# Mutations in an antibody Fv against a bacteriophage protein

Target, a bacteriophage protein from Pseudomonadota: MAELVRSKTISLVKPIAHDASKTTYEVVELSEPTLLQVQQFYDEQTKSGSLSGMGLLIALVSGVPREAIKKMAFTDYKACEVYMMRFLAYSPTGDDGAK

Starting Fv, with each chain numbered sequentially: VH: EVQLVESGGGLVQPGGSLRLSCAASGFTFSRYWMNWVRQAPGKGLEWVGEILYEGSDYTTHYAESVKGRFTISRDDSKNSLYLQMNSLKTEDTAVYYCARQDIKIISAPDPYDLEHPWGQGTTVTVSS VL: DIVMTQTPLSLSVTPGQPASISCKSSQSVVYDNKYIFLNWVLQKPGQSPQRLIYEASKRQSGVPDRFSGSGSGTDFTLKISRVEAEDVGVYYCMQDRGHTTFGQGTKLEIK

All structures and changes in binding below were computed, and none was measured.

## Step 1: heavy Q101K, I103E, K104R and S107G

These mutations fell in CDR-H3. Heavy Gln101 and Ile103 lay against target Lys22, with Ile103 also reaching Thr23. Heavy Lys104 formed backbone hydrogen bonds with target Lys22 and Thr24, and heavy Ser107 touched target Glu26.

The set was expected to reduce affinity, so the starting design remained the template. No reliable binding pose emerged. New charges beside target Lys22 may have been poorly accommodated.

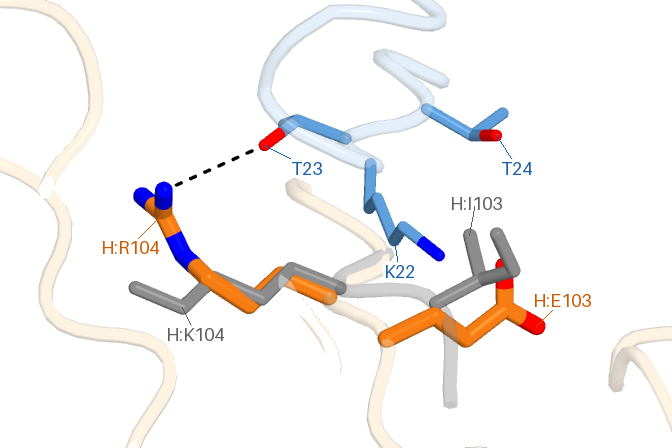
Heavy K104R and I103E near target Lys22, Thr23 and Thr24, with old side chains gray, new ones orange and target residues blue. Each close-up shows one of several predicted models, with close polar atoms joined by dashes; the discussion ignores those that don't recur across predictions.

## Step 2: heavy K104W, I106L and S107K, light Y31L

Heavy Lys104, Ile106 and Ser107 ran along the target strand from Lys22 to Val27, the first two pairing with its backbone. Light Tyr31, in CDR-L1, rested on target His18, Ala20 and Ser21.

A large reduction in affinity was predicted, and the complex could not be modelled with confidence. Both strand pairing and aromatic packing may have suffered.

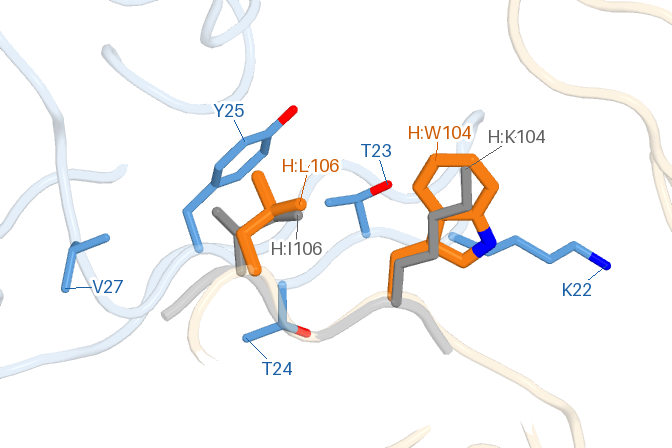
Heavy I106L and K104W beside target Lys22 to Tyr25 and Val27.

## Step 3: heavy I103L

Heavy Ile103, which contacted target Lys22 and Thr23, became its isomer leucine. Expected affinity was essentially unchanged, and the template stayed. Leucine kept only the Lys22 contact, suggesting that reaching Thr23 from here mattered little.

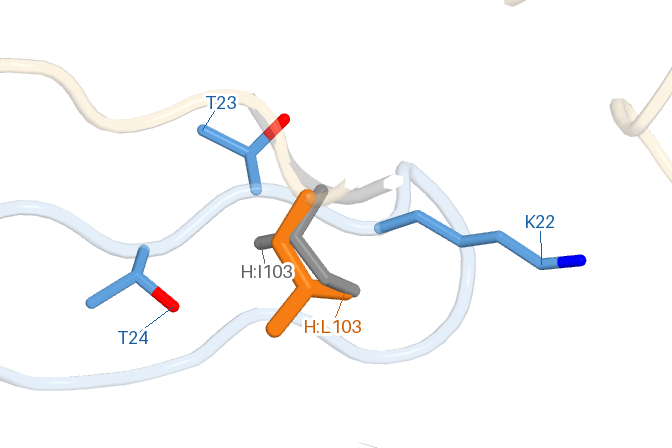
Heavy I103L with target Lys22, Thr23 and Thr24.

## Step 4: heavy R31L, I106V and A108W, light F37V

Heavy Arg31, in CDR-H1, formed a salt bridge with target Glu26. Heavy Ile106 packed against target Thr23 and Tyr25, heavy Ala108 grazed Val27, and light Phe37 met Ser21 and Lys22.

Together the mutations were expected to reduce affinity sharply. There was no dependable pose to inspect, but leucine cannot form that salt bridge, and the smaller valines may have left gaps.

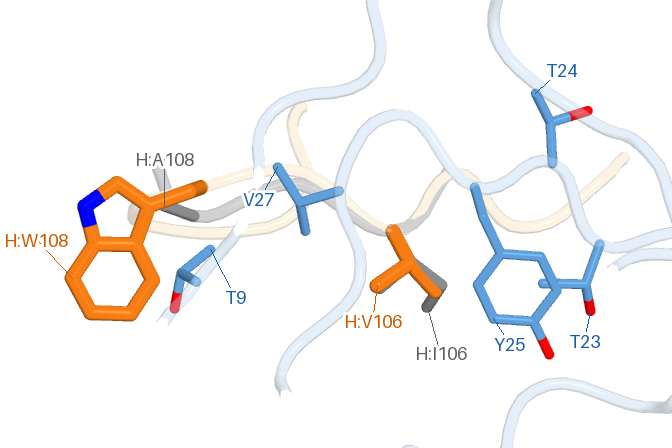
Heavy I106V and A108W near target Thr9, Thr23 to Tyr25 and Val27.

## Step 5: heavy D57S, Q101N and A108L, light R97L

Heavy Asp57 had no persistent target contact, while heavy Gln101 leaned on target Lys22. Heavy Ala108 and light Arg97 only brushed target Val27 and Lys22, respectively.

Predicted affinity fell. The shorter heavy Asn101 scarcely reached target Lys22, which also lost its hydrogen bond to the light Gly98 backbone. Neither leucine made more than glancing contact, so a looser hold on that lysine is one possible explanation.

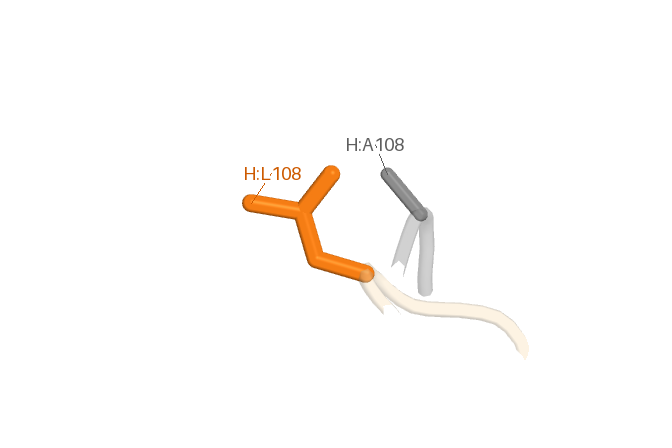
Heavy A108L, with no target residue near enough to draw.

## Step 6: heavy K104H

Histidine replaced heavy Lys104, which paired with the backbone of target Lys22 and Thr24 and lay against Thr23. This was expected to reduce affinity.

Histidine preserved those contacts, although heavy Gln101 no longer packed against target Lys22. The ring may have shifted the loop, but the contacts gave no clear explanation.

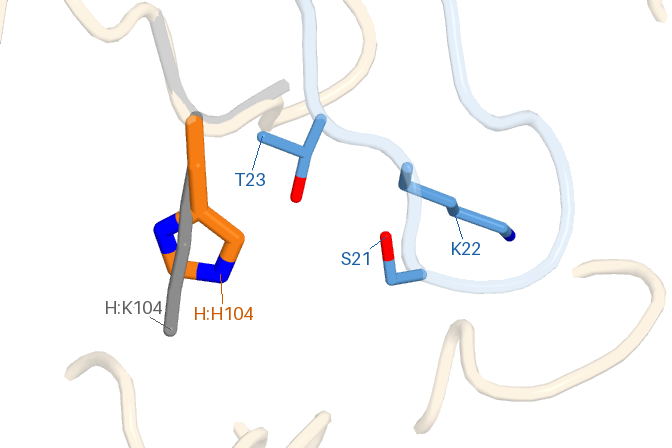
Heavy K104H beside target Ser21, Lys22 and Thr23.

## Step 7: light F37Y

This mutation added a hydroxyl to light Phe37, the CDR-L1 ring against target Ser21 and Lys22. Predicted affinity held level, and the mutation was not kept. Tyrosine hydrogen-bonded to the target Ser21 backbone but gave up packing on Lys22, plausibly an even trade.

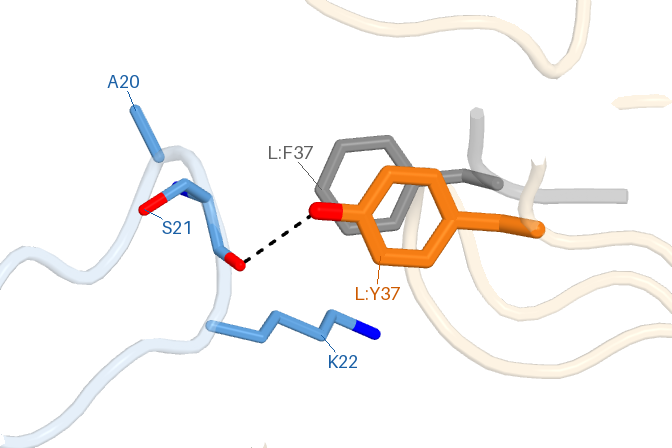
Light F37Y near target Ala20, Ser21 and Lys22.

## Step 8: light Y31K

Light Tyr31, covering target His18 and the helical Ala20 and Ser21, became lysine. This alone was expected to reduce affinity greatly, and no trustworthy pose was found. A flexible, charged side chain probably could not replace the ring's broad packing surface.

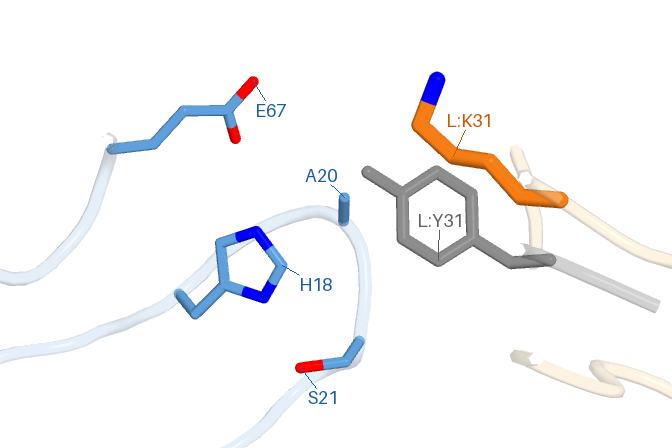
Light Y31K with target His18, Ala20, Ser21 and Glu67.

## Step 9: heavy Y53S

In CDR-H2, serine replaced heavy Tyr53, which sat against target Ala17. The mutation was expected to enhance affinity, and this variant became the template.

Serine only skimmed target Thr24, but heavy Gly55 gained a backbone-to-backbone hydrogen bond with target Ala17. Removing the ring probably let the loop approach more closely. Meanwhile, target Lys22 gained packing from light Asp96 while losing the heavy Gln101 packing and the light Gly98 hydrogen bond.

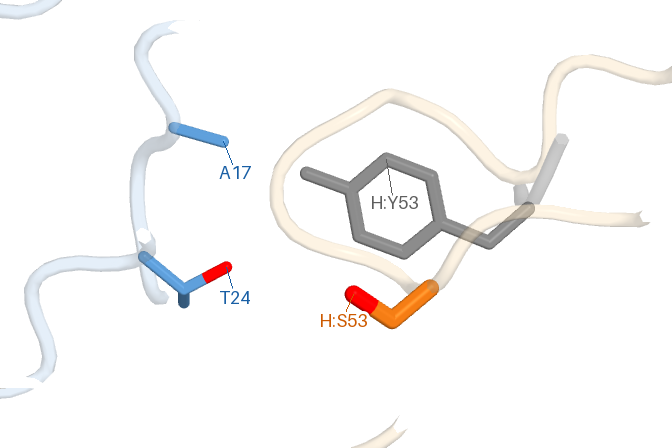
Heavy Y53S near target Ala17 and Thr24.

## Step 10: heavy R31S, S56D and S107K, light Y35F

Heavy Arg31 and Ser107 held target Glu26 through a salt bridge and a hydrogen bond. Heavy Ser56 hydrogen-bonded to target Asp19, and light Tyr35 touched target Ser21.

Expected affinity dropped steeply, and the pose was too uncertain to read. Losing the salt bridge and placing an aspartate beside target Asp19 are both plausible causes, though neither was tested alone.

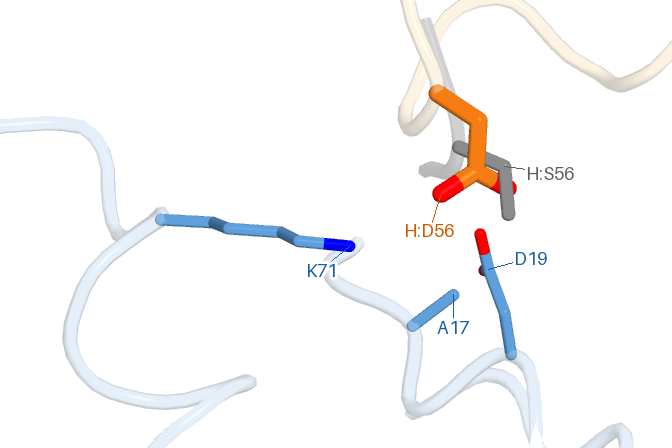
Heavy S56D laid onto the template's pose, with target Ala17, Asp19 and Lys71.

## Step 11: heavy G55A

Heavy Gly55, whose backbone bonded to that of target Ala17, received a methyl group. Enhanced affinity was predicted, so G55A joined Y53S in the template.

Alanine lost the hydrogen bond and lightly touched target Pro15, Ala17 and Thr24. Such faint contacts hardly explain the gain, though alanine may have steadied the loop by restricting its backbone.

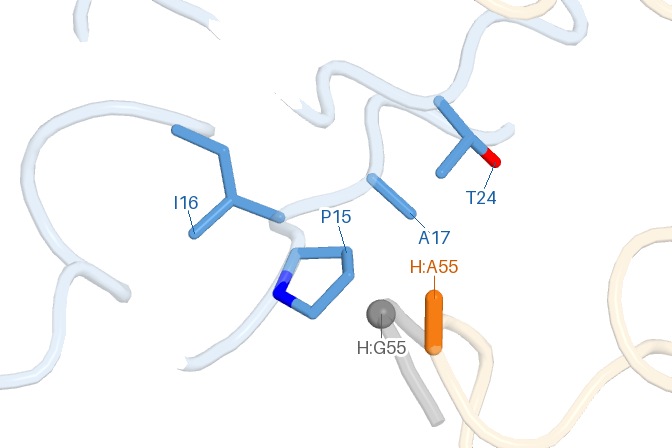
Heavy G55A beside target Pro15, Ile16, Ala17 and Thr24.

## Step 12: heavy Q101A, D102T and Y112D, light F37N

In this template, heavy Gln101 and Asp102 only grazed target Lys22, and heavy Tyr112 had no lasting target contact. Light Phe37 packed against target Ser21 and Lys22.

The combination was expected to enhance affinity, and all four mutations were carried forward. Heavy Thr102 and light Asn37 just reached target Lys22, heavy Ala101 and Asp112 made no steady contact, and heavy Ile103 lost its packing on that lysine. The contacts did not account for the gain, and no single mutation can be credited.

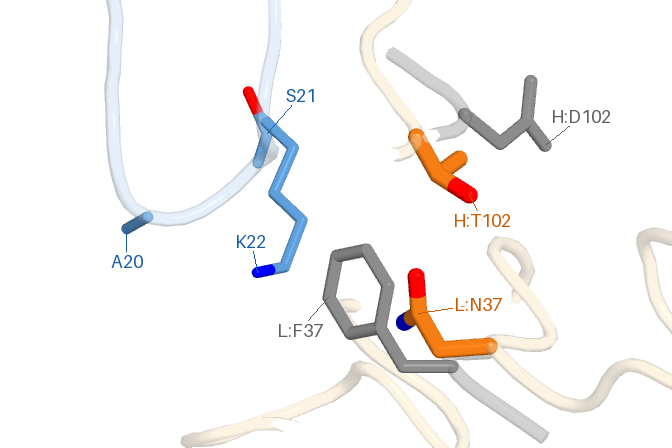
Light F37N and heavy D102T near target Ala20, Ser21 and Lys22.

## Step 13: heavy A55V

Heavy Ala55, by now settled against target Pro15, was enlarged to valine. Little change in affinity was expected, so alanine stayed. Valine packed against target Pro15, Ile16, Ala17 and Thr24, but the cost of fitting a branched residue into the loop may have offset the extra contact.

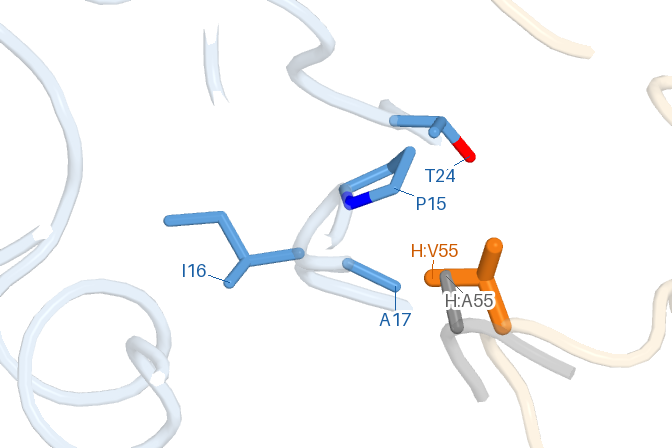
Heavy A55V with target Pro15, Ile16, Ala17 and Thr24.

## Step 14: heavy A55G and S56N, light Y31R and G98R

Heavy Ala55 touched target Pro15, and heavy Ser56 hydrogen-bonded to Asp19. Light Tyr31 covered target Ala20 and Ser21, while light Gly98 brushed Lys22.

This set was expected to reduce affinity severely. Heavy Asn56 kept the hydrogen bond, and light Arg31 bonded to the target Asp19 backbone while contacting Ala20 and Lys22. However, heavy Trp33 lost its packing on target Asp19, and light Arg98 found no stable partner. Undoing G55A and removing the light Tyr31 ring probably contributed, judging from steps 11 and 8.

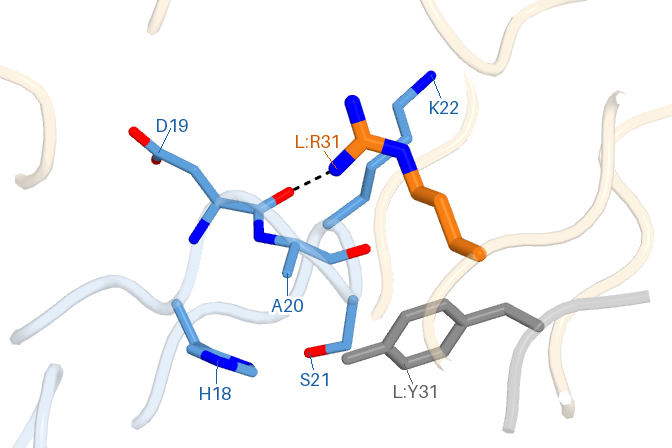
Light Y31R beside target His18 to Lys22.

## Step 15: light R97L

Leucine replaced light Arg97, a CDR-L3 residue in marginal contact with target Ala20 and Lys22. Predicted affinity was about the same, and the template was retained. Leucine merely skimmed target Lys22, suggesting that this side chain contributed little.

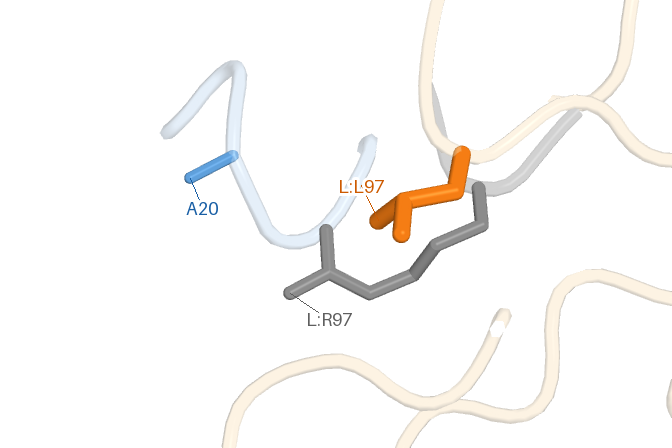
Light R97L near target Ala20.

## Step 16: light D96Y

Light Asp96, which hydrogen-bonded through its backbone to target Lys22, became tyrosine. The swap was expected to leave affinity much as it was and was not adopted.

The bond survived, presumably because it needed no particular side chain. Light Tyr96 and heavy Ile103 both gained packing against target Lys22, without evident benefit.

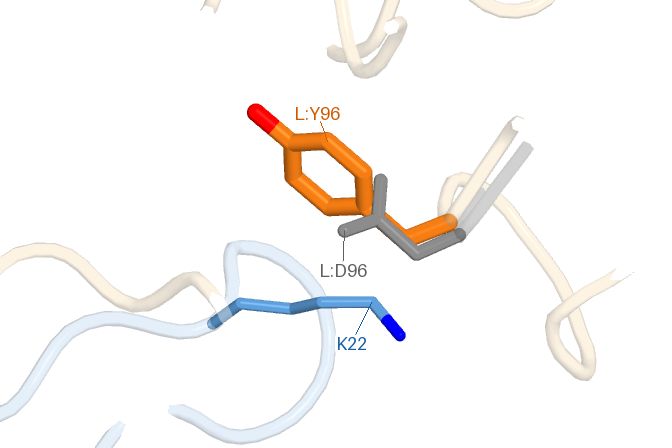
Light D96Y with target Lys22.

## Step 17: heavy A108L

Heavy Ala108, just within reach of target Thr9 and Val27, became leucine. No appreciable shift in affinity was predicted, so the template stood. Leucine packed against both residues, but this patch may have been too exposed to reward a larger hydrophobic group.

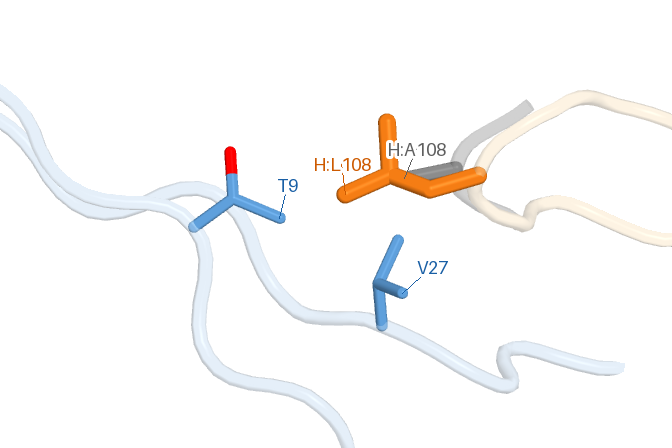
Heavy A108L beside target Thr9 and Val27.

## The final template

The best design came from step 12 and carried heavy Y53S, G55A, Q101A, D102T and Y112D with light F37N. Its interface was modelled confidently, and its expected affinity was far above that of the starting Fv.

Final sequence: VH: EVQLVESGGGLVQPGGSLRLSCAASGFTFSRYWMNWVRQAPGKGLEWVGEILSEASDYTTHYAESVKGRFTISRDDSKNSLYLQMNSLKTEDTAVYYCARATIKIISAPDPDDLEHPWGQGTTVTVSS VL: DIVMTQTPLSLSVTPGQPASISCKSSQSVVYDNKYINLNWVLQKPGQSPQRLIYEASKRQSGVPDRFSGSGSGTDFTLKISRVEAEDVGVYYCMQDRGHTTFGQGTKLEIK

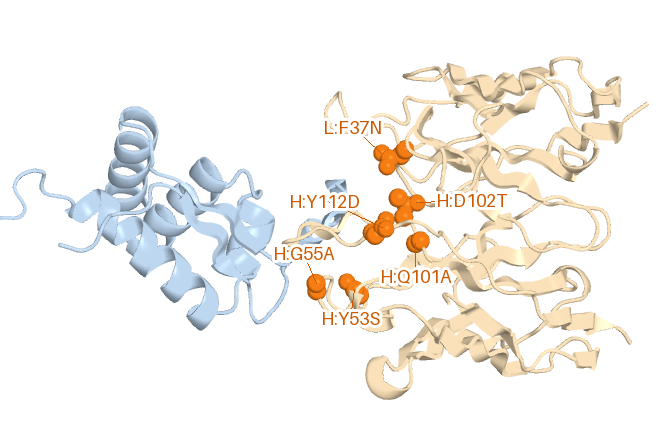
The final complex, with the target pale blue, the binder pale orange and side chains that differ from the start as orange spheres.

## What the predictions favored for this target

The favored design paired CDR-H3 with the target strand from Lys22 to Val27 through the backbones of heavy Lys104 and Ile106, with the isoleucine packing against target Tyr25. Side chains mattered too, since lysine outperformed histidine at heavy 104.

Target Glu26 was met by the positive charge of heavy Arg31, the hydroxyl of heavy Ser107 and packing from heavy Ile105. Target Asp19 had a hydrogen bond from heavy Ser56 and the ring of heavy Trp33, while the light Asp96 backbone held target Lys22.

Single mutations supported small CDR-H2 residues, with serine at heavy 53 and alanine or valine at heavy 55, and a tyrosine ring at light 31 over target Ala20 and Ser21. The step 12 mutations were supported only as a group.

Extra packing at heavy 55, heavy 108 or light 96 brought no further predicted benefit. The predictions argued against replacing light Tyr31 and, less directly because other mutations came along, against removing heavy Arg31, altering heavy Ile106 or Ser107, or placing an acidic side chain beside target Asp19.